# Substitutions in an antibody against an Adineta LTD domain-containing protein

The target was an LTD domain-containing protein from Adineta, and the sequence used may represent a single domain of it.

Target sequence: MEMNTNIDANASEQSNEIQAKPTVQRSAKGPVCIDECSFDGKYIQLANTSALKDADLSGWCLVRSIDNAPEISFTMPANCKLEKRKTVRIYAGNQDGGKSSCDLVSSDFDTWGVGHVIVTRLLNRDKDEKAVHIQRFLS

The binder was an antibody Fv, made of heavy and light variable domains.

Starting sequences: VH: QVQLQESGPGLVKPSQTLSLTCSFSGFSLSTGIFGVGWIRQPSGKGLEWLAYIKSNGVIRYNPSLKSRLTISKDTSKNQVSLKITSVTAADTAVYFCARLDGHPFDYWGQGTLVTVSS VL: DIQMTQSTSSLSASVGDRVTITCRASQRIEGWLAWYQQKPGKAVKLLIYYANNLKSGVPSRFSGSGSGTDYTLTISSLQQEDFATYFCQQEYSDPLTFGQGTKLEIK

Backbone model:
């Protein structure tokens, strides 16, 4: 949902450490990236940053590890296309909030999870890692 | 808990085929995202990636050596094998196997020395 | 192929020193970089992945930084057990390639 590493780096009085935002590191090897991971484990958002080409995500896999716990995963359904310049959210089950007709829901788990260090990876059909998103919550 | 161990012949004559086996525990190559790769290090030199195989059967070779390499897995035995044909003295090295977790090699074996000598 | 260069092959330092080891890629690798520690007769250890993420169980005195083509490994207070050779490796594209290594010698 909300991320602001600059503000958090400069705020250190009162109980603002309790309110500190996570630091976020992310990278992608192509136009499809992990654009946002909600703080509450509700959804993961993918974006296609290409202005020219749609992306076929059929069979691609999101994998999440929290605090080095065993991974949870979601596999994109058949005929899953992410159009150029568009985003898609993958919601955990029972999570509802602003879902569009293009968004996906994993019925296998009720939350993407929360914790101190959250590593989210996007793998293609060959299991090649194409994007990563890491959240670190200091307090 | 994750462990890998290499085994090999120690000494191989030039022109023969070098066969290596990686036995591992604490993970499986039947499902999931893991793989096993081979890396070698000639004495006093750097590390050179040779090949990896993933749980879904995807195989990648270092292009400079591809014509001489064959990698395979036996998921029921938790083993990965590497063969290198037509060896020369340049293939003398310590050979490591390592687990591939998506991309980084997060656990390695201790290595096995292979000497190519007539 | 992406060539990884560690310009320093050997480095001497004392216990307690802050040490930096550098690694340069021949093209942008965008943080897809790992650091390894190698000691004779022992399994190689992964220290850092995604350029600055410490592997579980690695002491907090190790850290990584960098972006684009230029990366560093830092040991904030050198310990006797840190005598080893350190390698970088790019994870961006095949073929996977390593730096030549930097041997850290403790005075």

The site combined strands with charged loops. The starting light chain lay against strand residues including Gln25, Ser27, Val132 and Ile134, while the heavy chain met Arg121, Leu123 and the loop carrying Asp126, Lys127 and Asp128.

Antibody residues carry the prefix H: or L:, target residues have none, and numbering is sequential along each chain. All structures and changes in binding came from computation, not experiment. Each variant was built on the best design so far, called the parent.

## 1. L:N53E + L:Y92L

L:Asn53 in CDR-L2 rested on Ile134 and hydrogen-bonded to Arg136, while L:Tyr92 in CDR-L3 lay against Lys29. Given glutamate and leucine in their places, the variant was expected to fall far short of the parent in binding.

No reliable bound structure emerged. Losing the aromatic ring beside Lys29 may have mattered, but the two effects could not be separated. Neither substitution was kept.

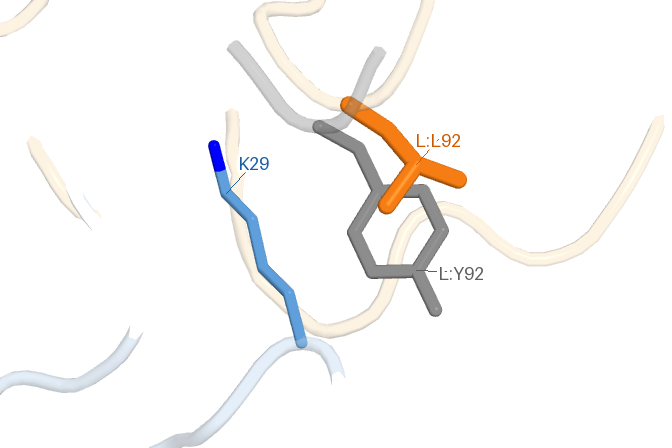
L:Y92L is overlaid on the parent's pose near Lys29, with the old side chain gray, the new one orange and the target blue. In every panel, a dashed line is a polar contact in that particular model; the discussion ignores those that don't recur across predictions.

## 2. L:E91W

L:Glu91 in CDR-L3 made a backbone hydrogen bond to Lys29. Replacing it with tryptophan left the predicted hold on the target much looser.

The antibody could not be placed with confidence. A backbone bond does not require a particular side chain, so the cause may have been the added bulk or the lost negative charge. The parent was retained.

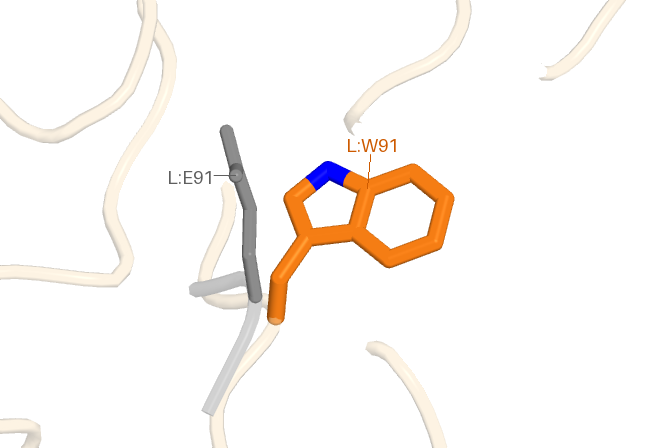
L:E91W is overlaid on the parent's pose, with no target residue near enough to draw.

## 3. L:Y50H + L:Y92W

L:Tyr50 in CDR-L2 touched Arg121, Glu129, Val132 and Ile134, with a hydrogen bond to Glu129 and a backbone one to Gln25. It became histidine, while L:Tyr92, beside Lys29, became tryptophan. According to the model, the pair likely diminished binding greatly.

The new contacts were uncertain. Histidine was perhaps too short and polar to reach Glu129 while covering the hydrophobic strand residues, although tryptophan could also have contributed. Both were dropped.

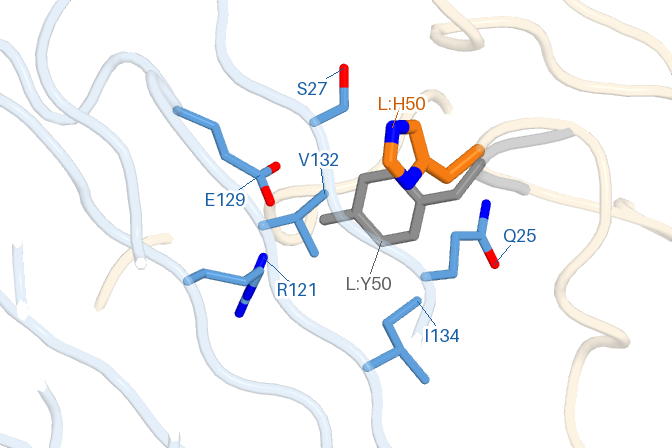
L:Y50H is overlaid on the parent's pose among Gln25, Ser27, Arg121, Glu129, Val132 and Ile134.

## 4. L:Y92N

Here L:Tyr92, which leaned on Lys29, was changed alone. With asparagine swapped in, the antibody ended up a far weaker binder in the prediction.

No dependable pose was found, but this variant isolated the position. An aromatic ring can lie along the hydrocarbon stem of a lysine, and a small amide probably could not supply that surface. Tyrosine stayed.

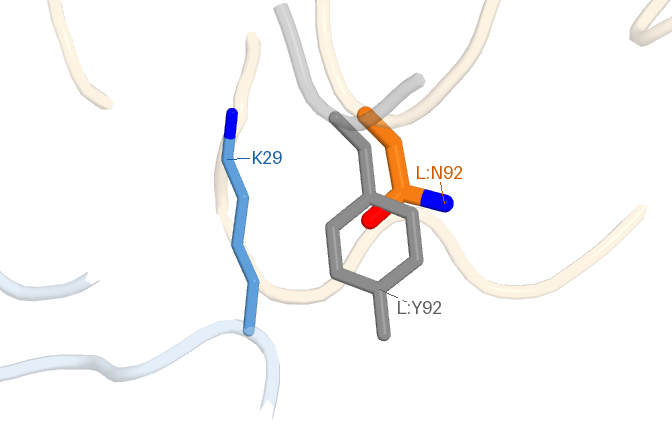
L:Y92N is overlaid on the parent's pose beside Lys29.

## 5. H:H103D

H:His103 in CDR-H3 only grazed Glu129. Aspartate at this position rendered the modelled antibody much less sticky toward the target.

The complex was too uncertain to interpret in detail. A carboxylate beside Glu129 would plausibly be repelled, which suggests that charge can matter even where contact is slight. Histidine was kept.

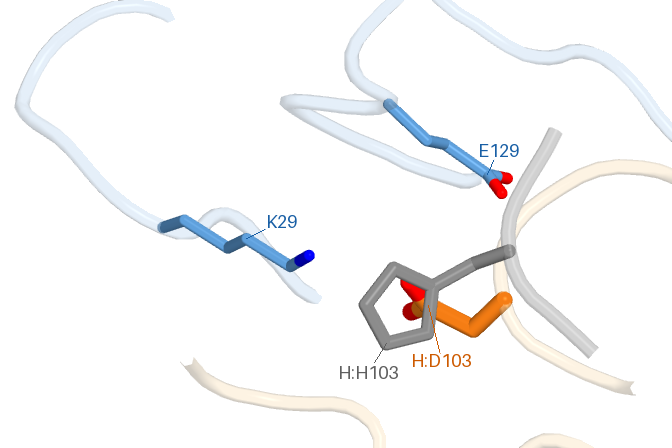
H:H103D is overlaid on the parent's pose near Lys29 and Glu129.

## 6. H:G32P

H:Gly32 in CDR-H1 made marginal contact with Lys127. With proline there, the computed interface was far worse than the parent's.

The model settled on no trustworthy arrangement, and so faint a contact did not explain the loss. Glycine permits backbone angles that proline forbids, so the loop may have been distorted. The substitution was discarded.

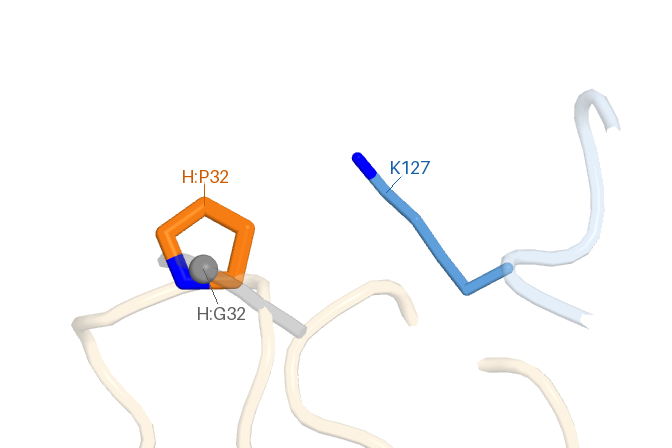
H:G32P is overlaid on the parent's pose next to Lys127.

## 7. H:F34Y + L:E91D

H:Phe34 in CDR-H1 had no consistent contact with the target, and L:Glu91 made its backbone hydrogen bond to Lys29. Given tyrosine and aspartate respectively, the variant was expected to surpass the parent in binding.

H:Tyr34 still lacked a steady contact and L:Asp91 kept the same bond, so the contacts did not explain the gain. A shorter acid or an added hydroxyl might have settled the antibody's loops, but neither could be credited alone. This variant became the parent.

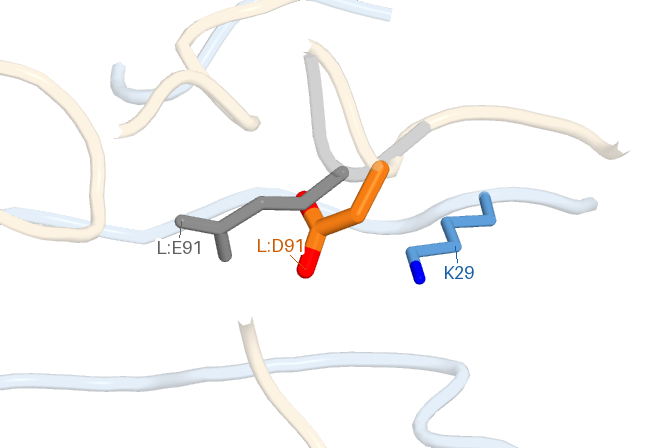
L:E91D is shown with Lys29.

## 8. L:S56D

L:Ser56 in CDR-L2 had hydrogen-bonded to Asn68 in the starting design but only brushed it in the current parent. Aspartate left the predicted grip far looser.

No convincing pose was obtained. The added negative charge may have been unfavorable near the target loop carrying Asn68 and Glu71, though no contact established this. Serine remained.

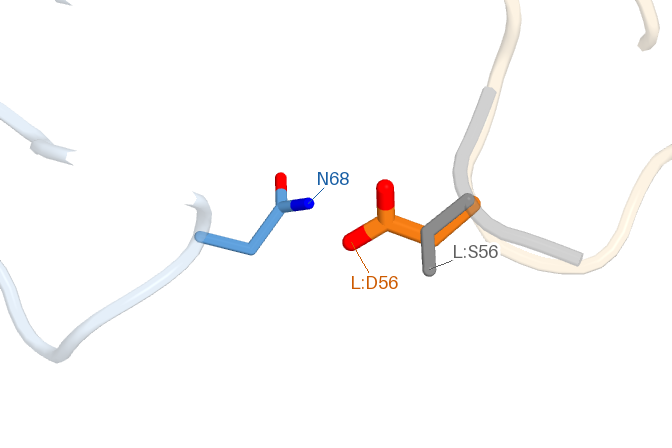
L:S56D is overlaid on the parent's pose beside Asn68.

## 9. L:G31D

L:Gly31 in CDR-L1 had no lasting contact with the target. The model indicated that aspartate here likely reduced binding sharply.

The variant's placement was unreliable, leaving no contacts to account for the result. Both neighbors, L:Glu30 and L:Trp32, bonded to Ser27, so a new side chain may have crowded or reshaped this stretch. The parent stood.

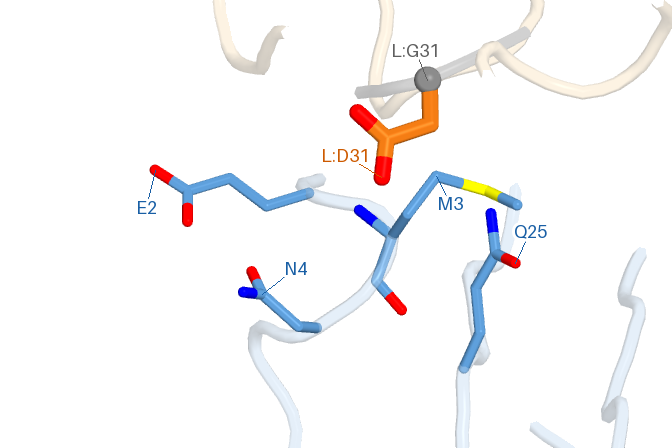
L:G31D is overlaid on the parent's pose with Glu2, Met3, Asn4 and Gln25.

## 10. L:S56K

L:Ser56, at the fringe of the interface by Asn68, was next changed to lysine. After the swap, the antibody was predicted to bind about as well as the parent.

L:Lys56 rested against Asn68, but that contact may have been offset by the cost of ordering a flexible side chain. The contrast with aspartate suggested that this position tolerated length and positive charge better than a short acid. Lysine was not carried forward.

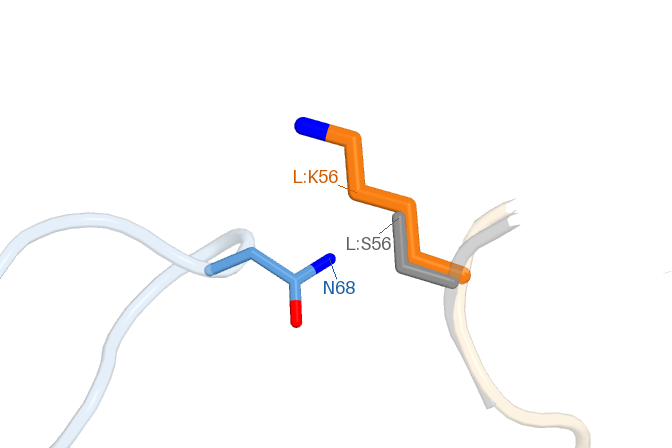
L:S56K is shown with Asn68.

## 11. H:P104R

H:Pro104 in CDR-H3 made no steady contact with the target. Arginine in its place rendered the antibody stickier in the model.

H:Arg104 formed a salt bridge with Glu129, although it also approached the like-charged Arg121. Next door, H:His103 gained packing and a hydrogen bond with Asp128. On the other hand, L:Asp91 now lay near the like-charged Glu129, H:Asp101 lost its backbone hydrogen bond to Arg121, and L:Asn53 lost a hydrogen bond to Gln25.

Fuller engagement of the acidic loop probably outweighed those costs. The variant became the parent.

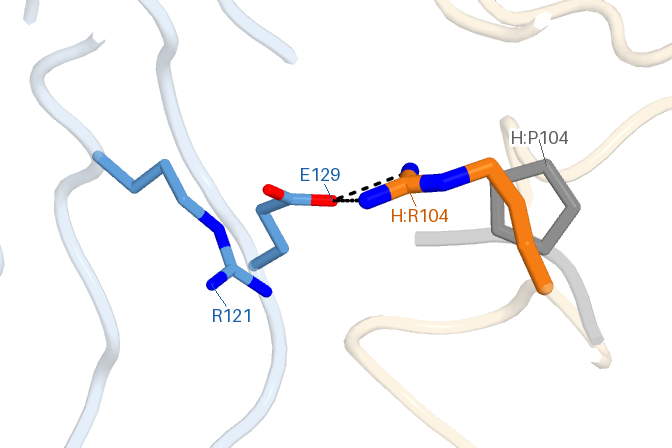
H:P104R is shown with Arg121 and Glu129.

## 12. H:D101W

H:Asp101 in CDR-H3 formed a salt bridge with Arg121. With tryptophan substituted, the interface was computed to be much poorer than the parent's.

No bound geometry could be trusted. Tryptophan cannot form that salt bridge, and removing the acid may also have left the repulsion between Arg121 and H:Arg104 unbalanced. Aspartate was retained.

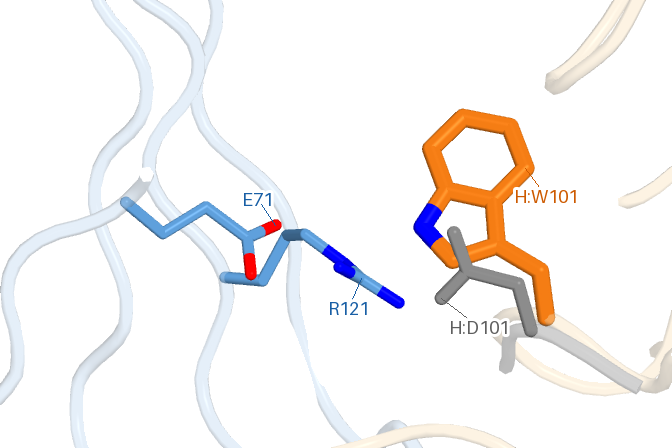
H:D101W is overlaid on the parent's pose near Glu71 and Arg121.

## 13. H:R104W + L:Y50W

H:Arg104 paired with Glu129. L:Tyr50 hydrogen-bonded to the same glutamate, made a backbone bond to Gln25 and covered Val132 and Ile134. Given tryptophan at both positions, the variant was expected to bind far less well than the parent.

Its pose remained unresolved. The pair removed two polar partners of Glu129 and brought large rings into one region, so lost bonds and crowding were both plausible. Neither substitution was tested alone, and neither was kept.

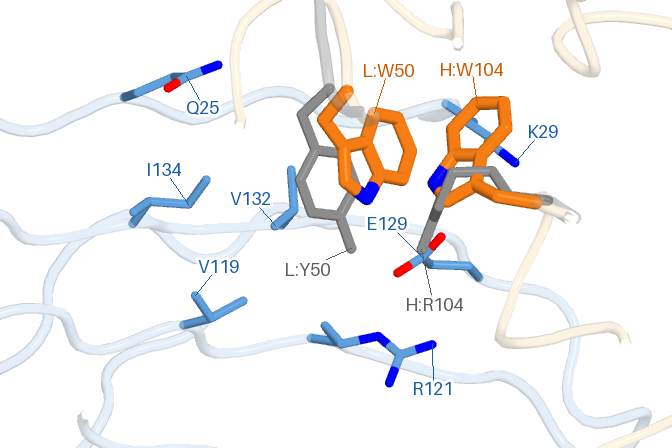
H:R104W + L:Y50W is overlaid on the parent's pose among Gln25, Lys29, Val119, Arg121, Glu129, Val132 and Ile134.

## 14. H:I33V + L:W32K

H:Ile33 in CDR-H1 touched Leu123. L:Trp32 in CDR-L1 hydrogen-bonded to Ser27 and spread across Ser27 to Lys29 and Glu129 to Val132. Changing them to valine and lysine left the predicted hold much weaker.

H:Val33 still reached Leu123, whereas L:Lys32 kept only the Ser27 hydrogen bond. L:Tyr92 gained a backbone bond to Lys29, but the bonds from H:His103 to Asp128 and L:Glu30 to Ser27 disappeared, as did the packing of L:Tyr50 against Glu129. Losing the broad indole surface was the likelier cause, though it was not isolated. The parent was unchanged.

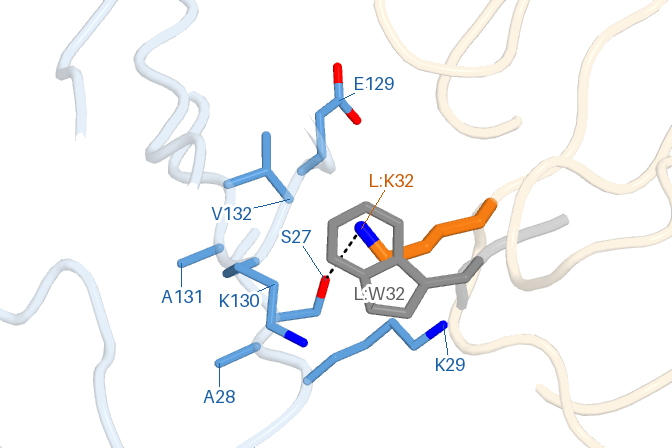
L:W32K is shown with Ser27, Ala28, Lys29, Glu129, Lys130, Ala131 and Val132.

## 15. H:R104N + L:W32V

H:Arg104, the salt-bridge partner of Glu129, became asparagine, and L:Trp32, which spanned the segments around Ala28 and Ala131, became valine. By the model's account, this likely weakened binding severely.

The new contacts could not be assigned reliably. Asparagine lacks the charge and reach of arginine, and valine offers much less surface than tryptophan, so either loss could have contributed. Both substitutions were rejected.

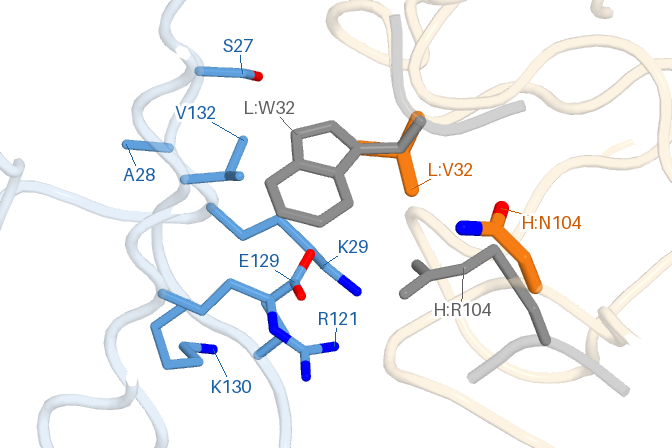
H:R104N + L:W32V is shown with Ser27, Ala28, Lys29, Arg121, Glu129, Lys130 and Val132.

## 16. H:V58K

H:Val58 in CDR-H2 sat against Asp126. With lysine swapped in, predicted binding ended up much like the parent's.

H:Lys58 kept that contact and added a salt bridge to Asp126, but H:Arg60 lost its own bridge to the same residue. One cation apparently replaced another for no net benefit. Valine stayed.

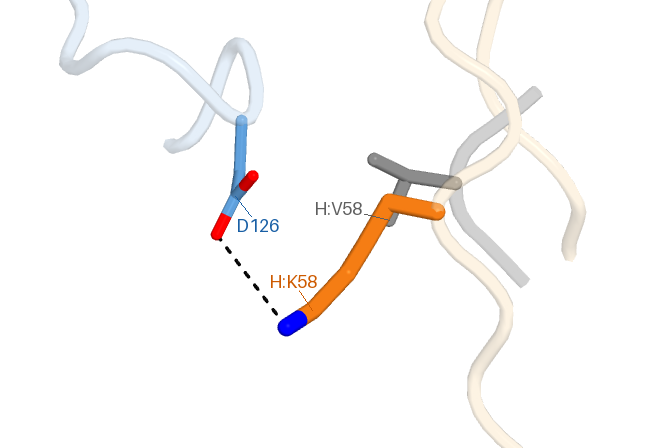
H:V58K is shown with Asp126.

## The resulting design

The best design overall was variant 11, carrying H:F34Y + H:P104R + L:E91D. It was predicted to bind far better than the starting antibody, and its interface was modelled with confidence.

Final sequences: VH: QVQLQESGPGLVKPSQTLSLTCSFSGFSLSTGIYGVGWIRQPSGKGLEWLAYIKSNGVIRYNPSLKSRLTISKDTSKNQVSLKITSVTAADTAVYFCARLDGHRFDYWGQGTLVTVSS VL: DIQMTQSTSSLSASVGDRVTITCRASQRIEGWLAWYQQKPGKAVKLLIYYANNLKSGVPSRFSGSGSGTDYTLTISSLQQEDFATYFCQQDYSDPLTFGQGTKLEIK

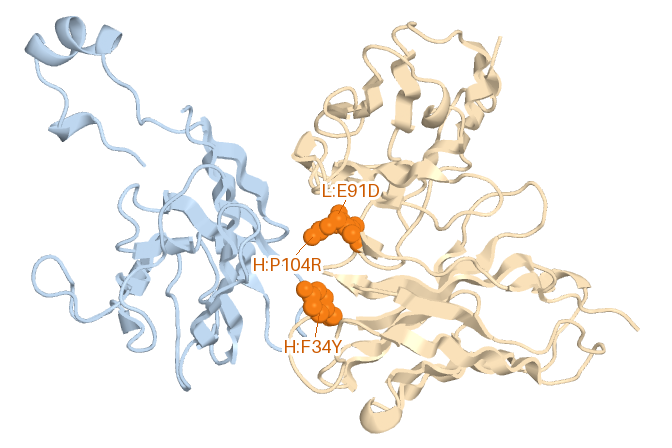
The final complex is shown with the target pale blue, the antibody pale orange and the side chains that differ from the start as orange spheres.

## What this target wants from a binder

In the light chain, the predictions favored aromatic side chains: L:Trp32 across the segments around Ala28 and Ala131, L:Tyr50 over Val132 and Ile134 with a bond to Glu129, and L:Tyr92 against Lys29. Of these, only L:Tyr92 was tested alone.

In the heavy chain, they favored matching the target's local charge. H:Asp101 paired with Arg121, while H:Lys54, H:Arg60 and H:Arg104 met the acidic loop of Asp126, Asp128 and Glu129, supported by H:His103. H:Tyr34 and L:Asp91 were favored as a pair, for reasons the contacts did not reveal.

The predictions argued against acids at H:103, L:31 and L:56, tryptophan at H:101 or L:91, and proline at H:32. Lysine at L:56 or H:58 brought no clear gain. Overall, they favored preserving the aromatic contacts and adding charge where it made a new salt bridge without displacing an existing one.